Side-chain substitutions in a minibinder against CymR

The site addressed here on CymR, a bacterial HTH-type transcriptional regulator, consists largely of loops flanked by short stretches of helix and strand. A binder has to fit an uneven surface on which exposed backbone groups lie among nonpolar and charged side chains. All structures and binding effects described here were predicted by computation, and none was measured experimentally.

Target sequence: MMISTKGRYALRVMIDLAEHPGDYVPLKEIAQRQEISEKYLEIILKSLVREKFLIGQRGKGGGYRLSKTPDAYTVGSILRLTEGSLAPVACLNEKSEQCTRVHDCRTLSMWQGLDKLISEYLDGITIAELMASYQPGDNYII

Starting minibinder, 76 residues: GRLIEFLEKRAAEFLSPEERAEEREYFEQYSSAHLRFMRASLSRRIEKVREFGSSLEEYYALASRRQIVEEVLAER

Predicted starting complex, target first:
């Protein structure tokens, strides 16, 4: 498992929008702050809007903003959107046609345990916790 | 004075009643702590628009949303 550039940038975008709340944020402003090309940023933003993580507004004065409060987004949920899966090995989801390989019981429990640990860790971290204003002990505060 | 009052009145009229209702519903999902953070963010963005001579449309978009955030906070 490797986290792609798309996954890393999607997290930076979500944090950026959480730190600039209140009105839609233009694509150009996000691109400038995050040093991401506008073309690539547009791909990321469209994915996030399609999956209802963001709200987009067209036209002059348009842009993007969060659809929910920052503590409602987990790192795991964002990375599943960009990566498709967080499974540590591909064969955790490719069992039907490789029966003899998938019956390698010696390592399967280990990989399933790792998958659970990764999911629990990443699903336990919210965008609110990654904001510069975060203070431990609060769900979301300034 | 009089200029600020005029601009605030125009900001209050910037969004249609339907748009205003949608924005209010959006802000009501947030905690009071987050709304105070949003108000601070909106205030900083308004100051930038005024300082660097951006359009009145940008000003009204920001100011109308800050007014709605203030209304939601006042009811809590």

Each variant was made from the current lead, initially the starting design, and compared with it.

Q29I, in binder helix 2, was predicted to be severely damaging. Gln29 had hydrogen-bonded to the backbone of target Ser67, and the variant could not be placed reliably on the target. An isoleucine side chain cannot form that bond, which may explain the loss.

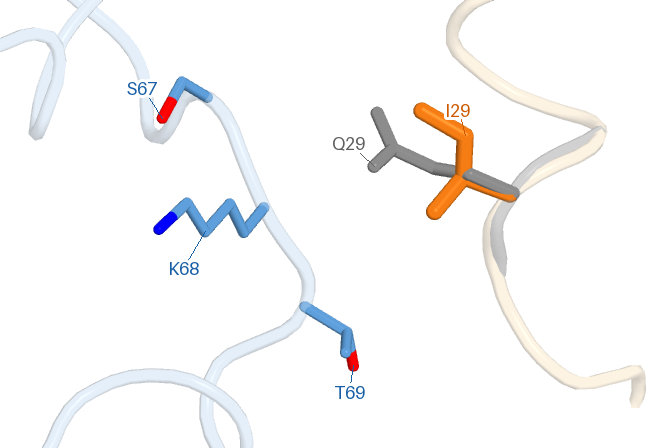
Q29I laid onto the earlier design's pose, with the old side chain gray, the new one orange, and target Ser67, Lys68 and Thr69 blue. Here and below, any dashes link polar atoms that lie close in one sampled model; the text counts only contacts that most of the models share.

With H34Y, in helix 3, predicted affinity rose sharply, and the variant became the current lead. His34 had rested against target Pro70 and Tyr140. Tyrosine kept the Pro70 contact, packed against target Pro21 and Ile141, and hydrogen-bonded to the backbone of target Ala18. Its longer, hydroxyl-tipped side chain probably allowed it to cover nonpolar surface while reaching a polar partner.

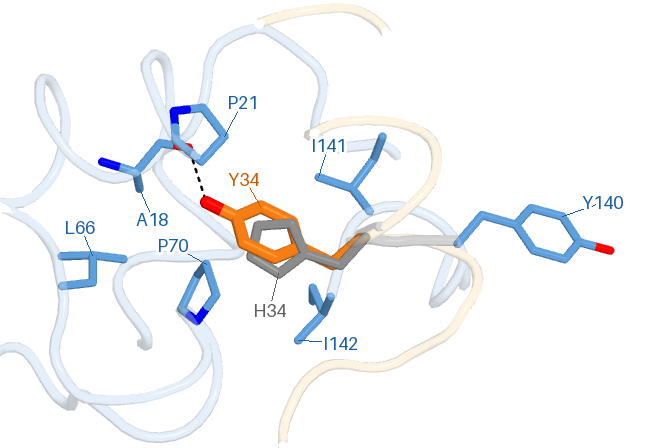
H34Y with target Ala18, Pro21, Pro70, Tyr140 and Ile141.

Y26W, in helix 2, ranked far worse. Tyr26 had lain against target Ile55 and Arg65 and bonded to the backbone of target Leu66, whereas tryptophan retained only the Arg65 contact. Binder Tyr34 also lost its bond to target Ala18, suggesting that the bulkier ring disturbed the fit beyond its own position.

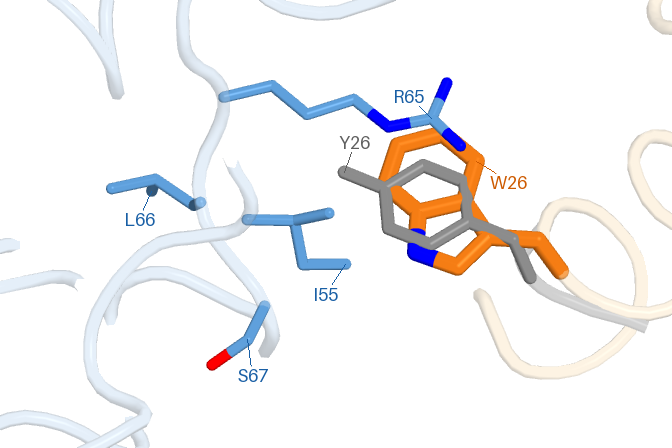
Y26W with target Ile55, Arg65, Leu66 and Ser67.

K48R, in helix 3, was predicted to be tolerated but brought no clear gain and was not kept. Lys48 had no persistent target contact, and arginine only grazed target Glu29, as might be expected of a charge-conserving exchange at the interface margin.

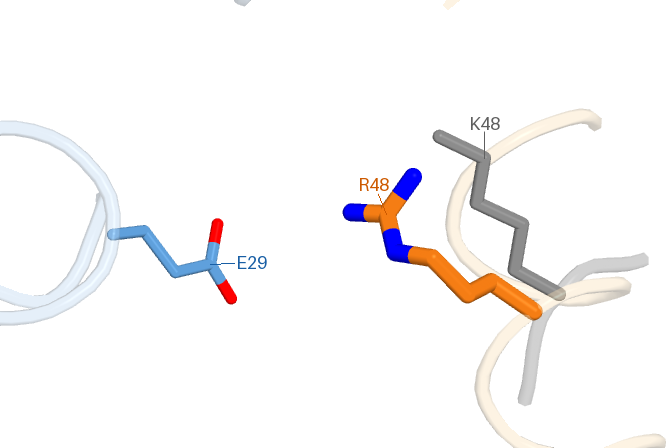
K48R with target Glu29.

R45T, also in helix 3, was expected to hurt badly. Arg45 had packed against target Asp23 and hydrogen-bonded to the backbone of target His20, Asp23 and Tyr24. Threonine made no lasting contact, presumably because it is too short to reach this loop.

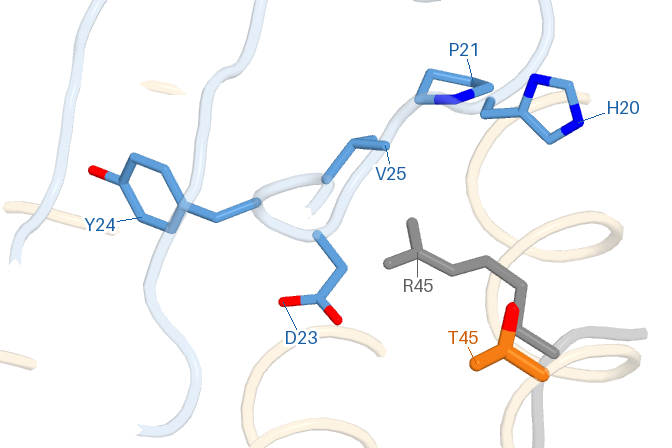
R45T with target His20, Asp23 and Tyr24.

Predicted affinity fell steeply with Y34L. No dependable binding arrangement emerged once Tyr34 was replaced. Leucine is nonpolar, but it lacks both the flat ring that had met target Pro21 and Pro70 and a hydroxyl for target Ala18, so hydrophobicity alone appeared insufficient.

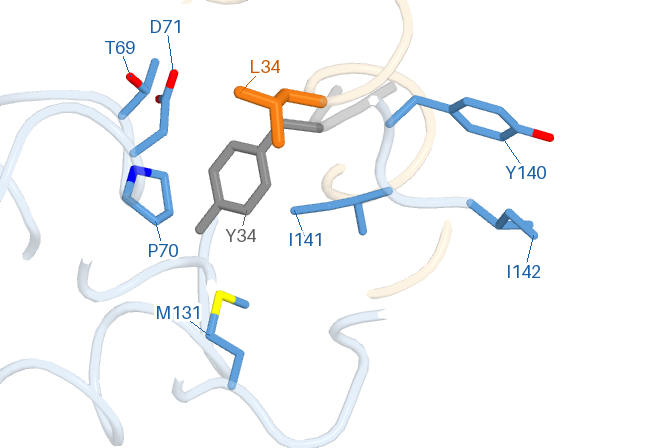
Y34L with target Pro70, Met131, Tyr140, Ile141 and Ile142.

R65K, in helix 4, left the ranking essentially unchanged, and the lead kept arginine. Lysine preserved the packing and salt bridge with target Asp23. It avoided the close approach to the like-charged target Arg65, while binder Arg45 lost its bond to target His20. Either cation seemed adequate here.

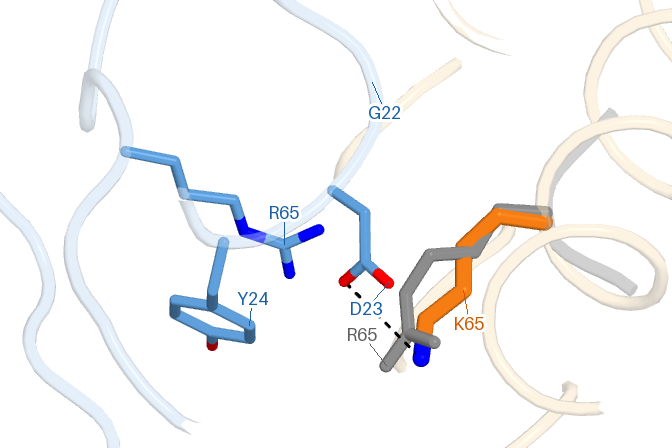
Binder R65K with target Gly22, Asp23, Tyr24 and Arg65.

R65Q was predicted to be highly damaging. The variant's position on the target was uncertain, so its contacts could not be assigned. Glutamine is polar but neutral, and loss of the salt bridge to target Asp23 was a plausible cause.

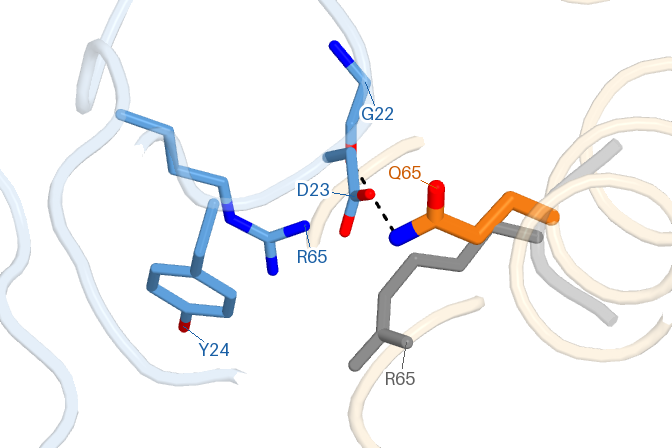
Binder R65Q with target Gly22, Asp23, Tyr24 and Arg65.

L62H, in helix 4, was predicted to be advantageous and joined H34Y in the current lead. Leu62 had simply packed against target Asp23. Histidine maintained that contact and added a hydrogen bond to the same residue, probably making it a better neighbour for a carboxylate than a purely nonpolar side chain.

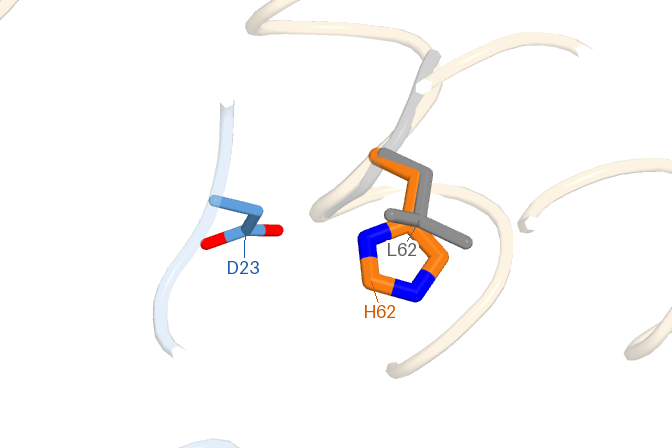
L62H with target Asp23.

A33D, in helix 3, ranked about level with the lead and was not carried forward. Ala33 had touched target Ile141, whereas aspartate found no stable partner, and binder Ser31 lost a bond to the backbone of target Ile142. These particular contacts apparently contributed little.

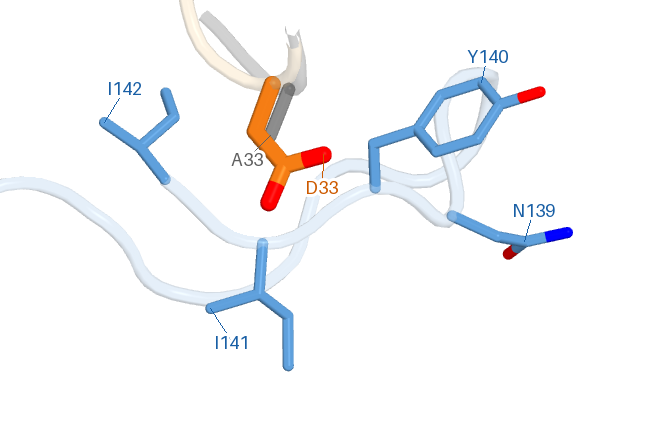
A33D with target Asn139, Tyr140, Ile141 and Ile142.

Y26E lowered predicted affinity greatly. The variant had no well-defined placement. Although glutamate could in principle pair with target Arg65, it cannot reproduce the tyrosine ring's packing against target Ile55. Together with the tryptophan result, this suggested that the position depends on tyrosine's particular shape and its bond to target Leu66.

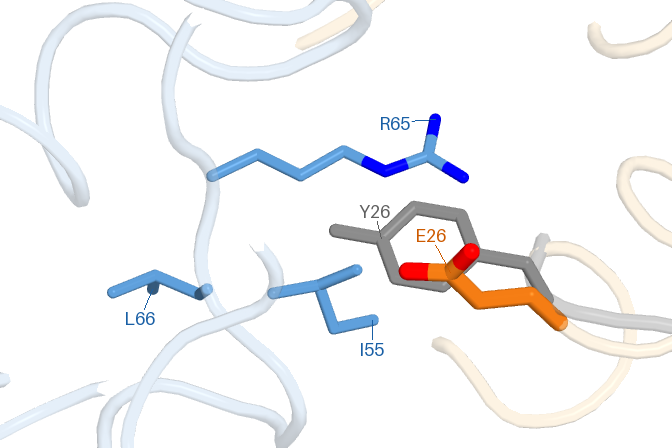
Y26E laid onto the earlier design's pose, with target Ile55, Arg65 and Leu66.

L7D, in a loop near the binder's N-terminus, ranked better and was added to the current lead. Neither leucine nor aspartate made sustained contact with the target. Elsewhere, binder Glu58 no longer lay near the like-charged target Glu29, and binder Ser31 lost its bond to the backbone of target Ile142. The contacts did not clearly explain the gain.

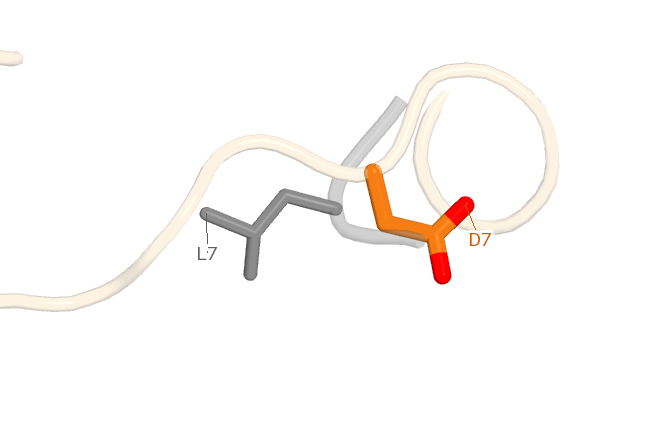
L7D, with no target residue close enough to be drawn.

L42A, in helix 3, was expected to hurt substantially. Leu42 had covered target Gly22, while alanine merely brushed target Asp23. Binder Phe37 lost contact with target Met131, and binder Ser41 and Arg45 lost their bonds to the backbone of target Pro21 and Asp23, respectively. New contacts, including a salt bridge from binder Arg45 to target Glu29, evidently did not compensate. Because glycine has no side chain, the binder may need a long one to close the gap.

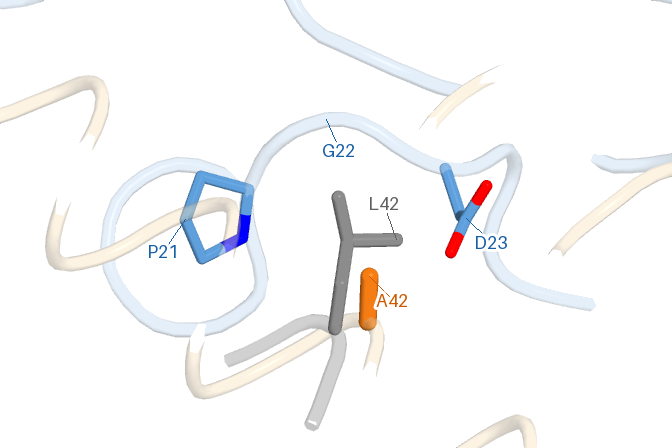
L42A with target Pro21, Gly22 and Asp23.

A large drop in predicted affinity followed S31W, in the loop between helices 2 and 3. In the current lead, Ser31 hydrogen-bonded to the backbone of target Ile141. The variant gave no trustworthy model of the complex, perhaps because this turn could not accommodate an indole in place of a small hydroxyl group.

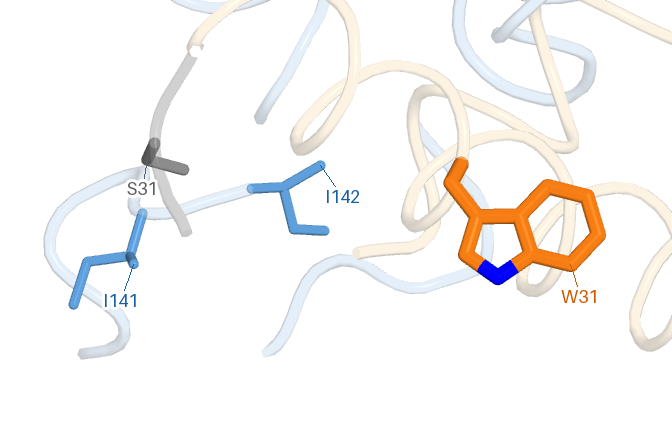
S31W laid onto the earlier design's pose, with target Ile141 and Ile142.

Y34Q ranked far below the lead. Tyr34 had been bonding to target Ala18 and packing against target Pro21, Pro70 and Ile142, and with glutamine the binding mode was unresolved. Glutamine can hydrogen-bond but has no ring, so this result and that for leucine pointed to a need for both features.

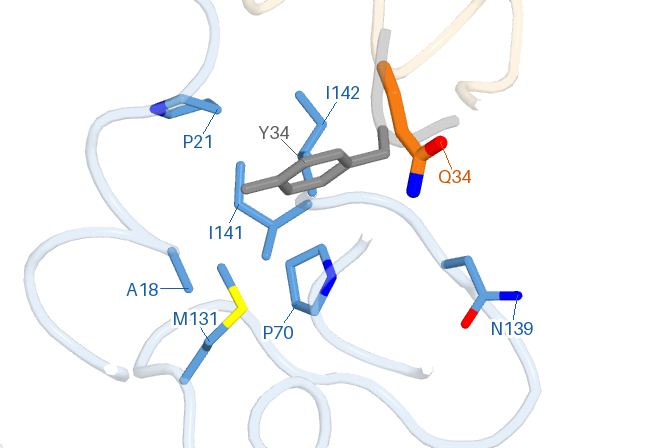
Y34Q with target Ala18, Pro21, Pro70 and Ile142.

R65L was predicted to be strongly damaging. Leucine still packed against target Asp23, but the salt bridge was gone. Since lysine had been tolerated and neither neutral replacement was, positive charge was the likely requirement at binder position 65.

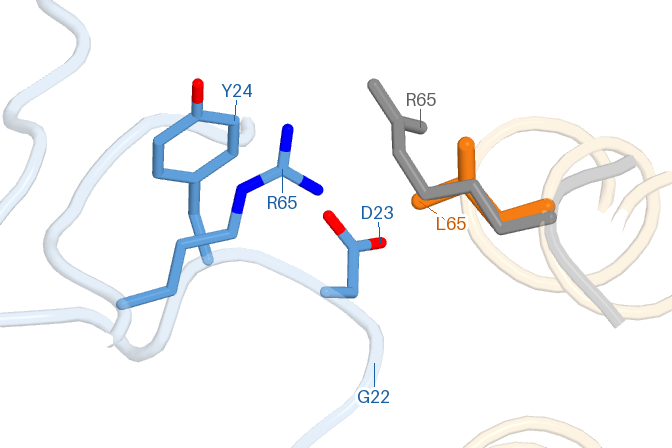
Binder R65L with target Gly22, Asp23, Tyr24 and Arg65.

With L42V, predicted affinity fell sharply. Valine retained leucine's contact with target Gly22 and also met target Asp23, yet binder Arg45 lost its bonds to the backbone of target Asp23 and Tyr24. As with alanine, binder Phe37 left target Met131 and binder Arg45 paired with target Glu29. Both shorter side chains may have let the binder settle differently, at the expense of its hold on the loop.

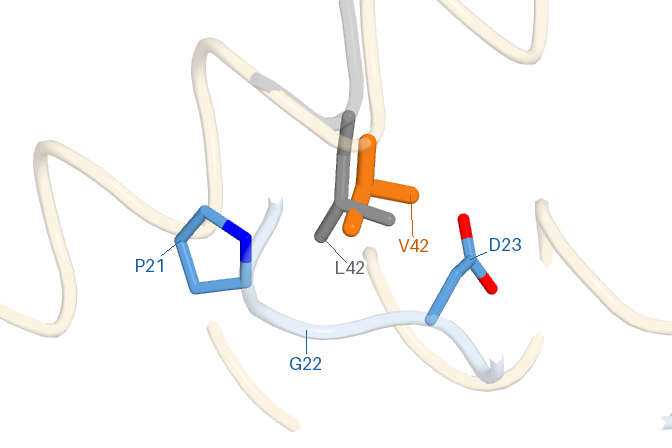
L42V with target Pro21, Gly22 and Asp23.

The best design overall, L7D+H34Y+L62H, ranked far better than the starting design, and its interface was predicted with confidence.

Final sequence: GRLIEFDEKRAAEFLSPEERAEEREYFEQYSSAYLRFMRASLSRRIEKVREFGSSLEEYYAHASRRQIVEEVLAER

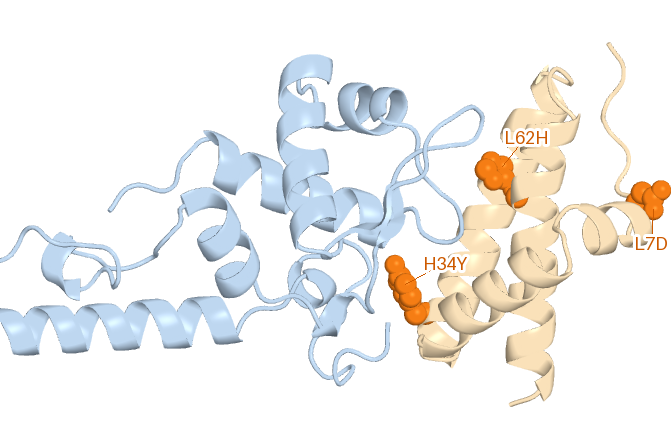
The final complex, with the target pale blue, the binder pale orange, and side chains that differ from the start shown as orange spheres.

Taken together, the predictions favored a binder that combined close packing with hydrogen bonds to the target's backbone. Tyrosine was preferred at binder position 26, against target Ile55, Arg65 and Leu66, and at position 34, against target Ala18, Pro21 and Pro70. The target loop around Gly22 and Asp23 was best served by leucine at binder position 42, arginine at 45, a hydrogen-bonding histidine at 62, and arginine or lysine at 65. The polar binder residues Gln29 and Ser31 were also favored, although each was compared with only one alternative. Binder positions 33 and 48 tolerated the changes tried, and aspartate was preferred at 7 for reasons that remained unclear. The predictions argued against replacing either tyrosine, shortening residue 42 or 45, neutralizing residue 65, and placing bulky nonpolar side chains at 29 or 31.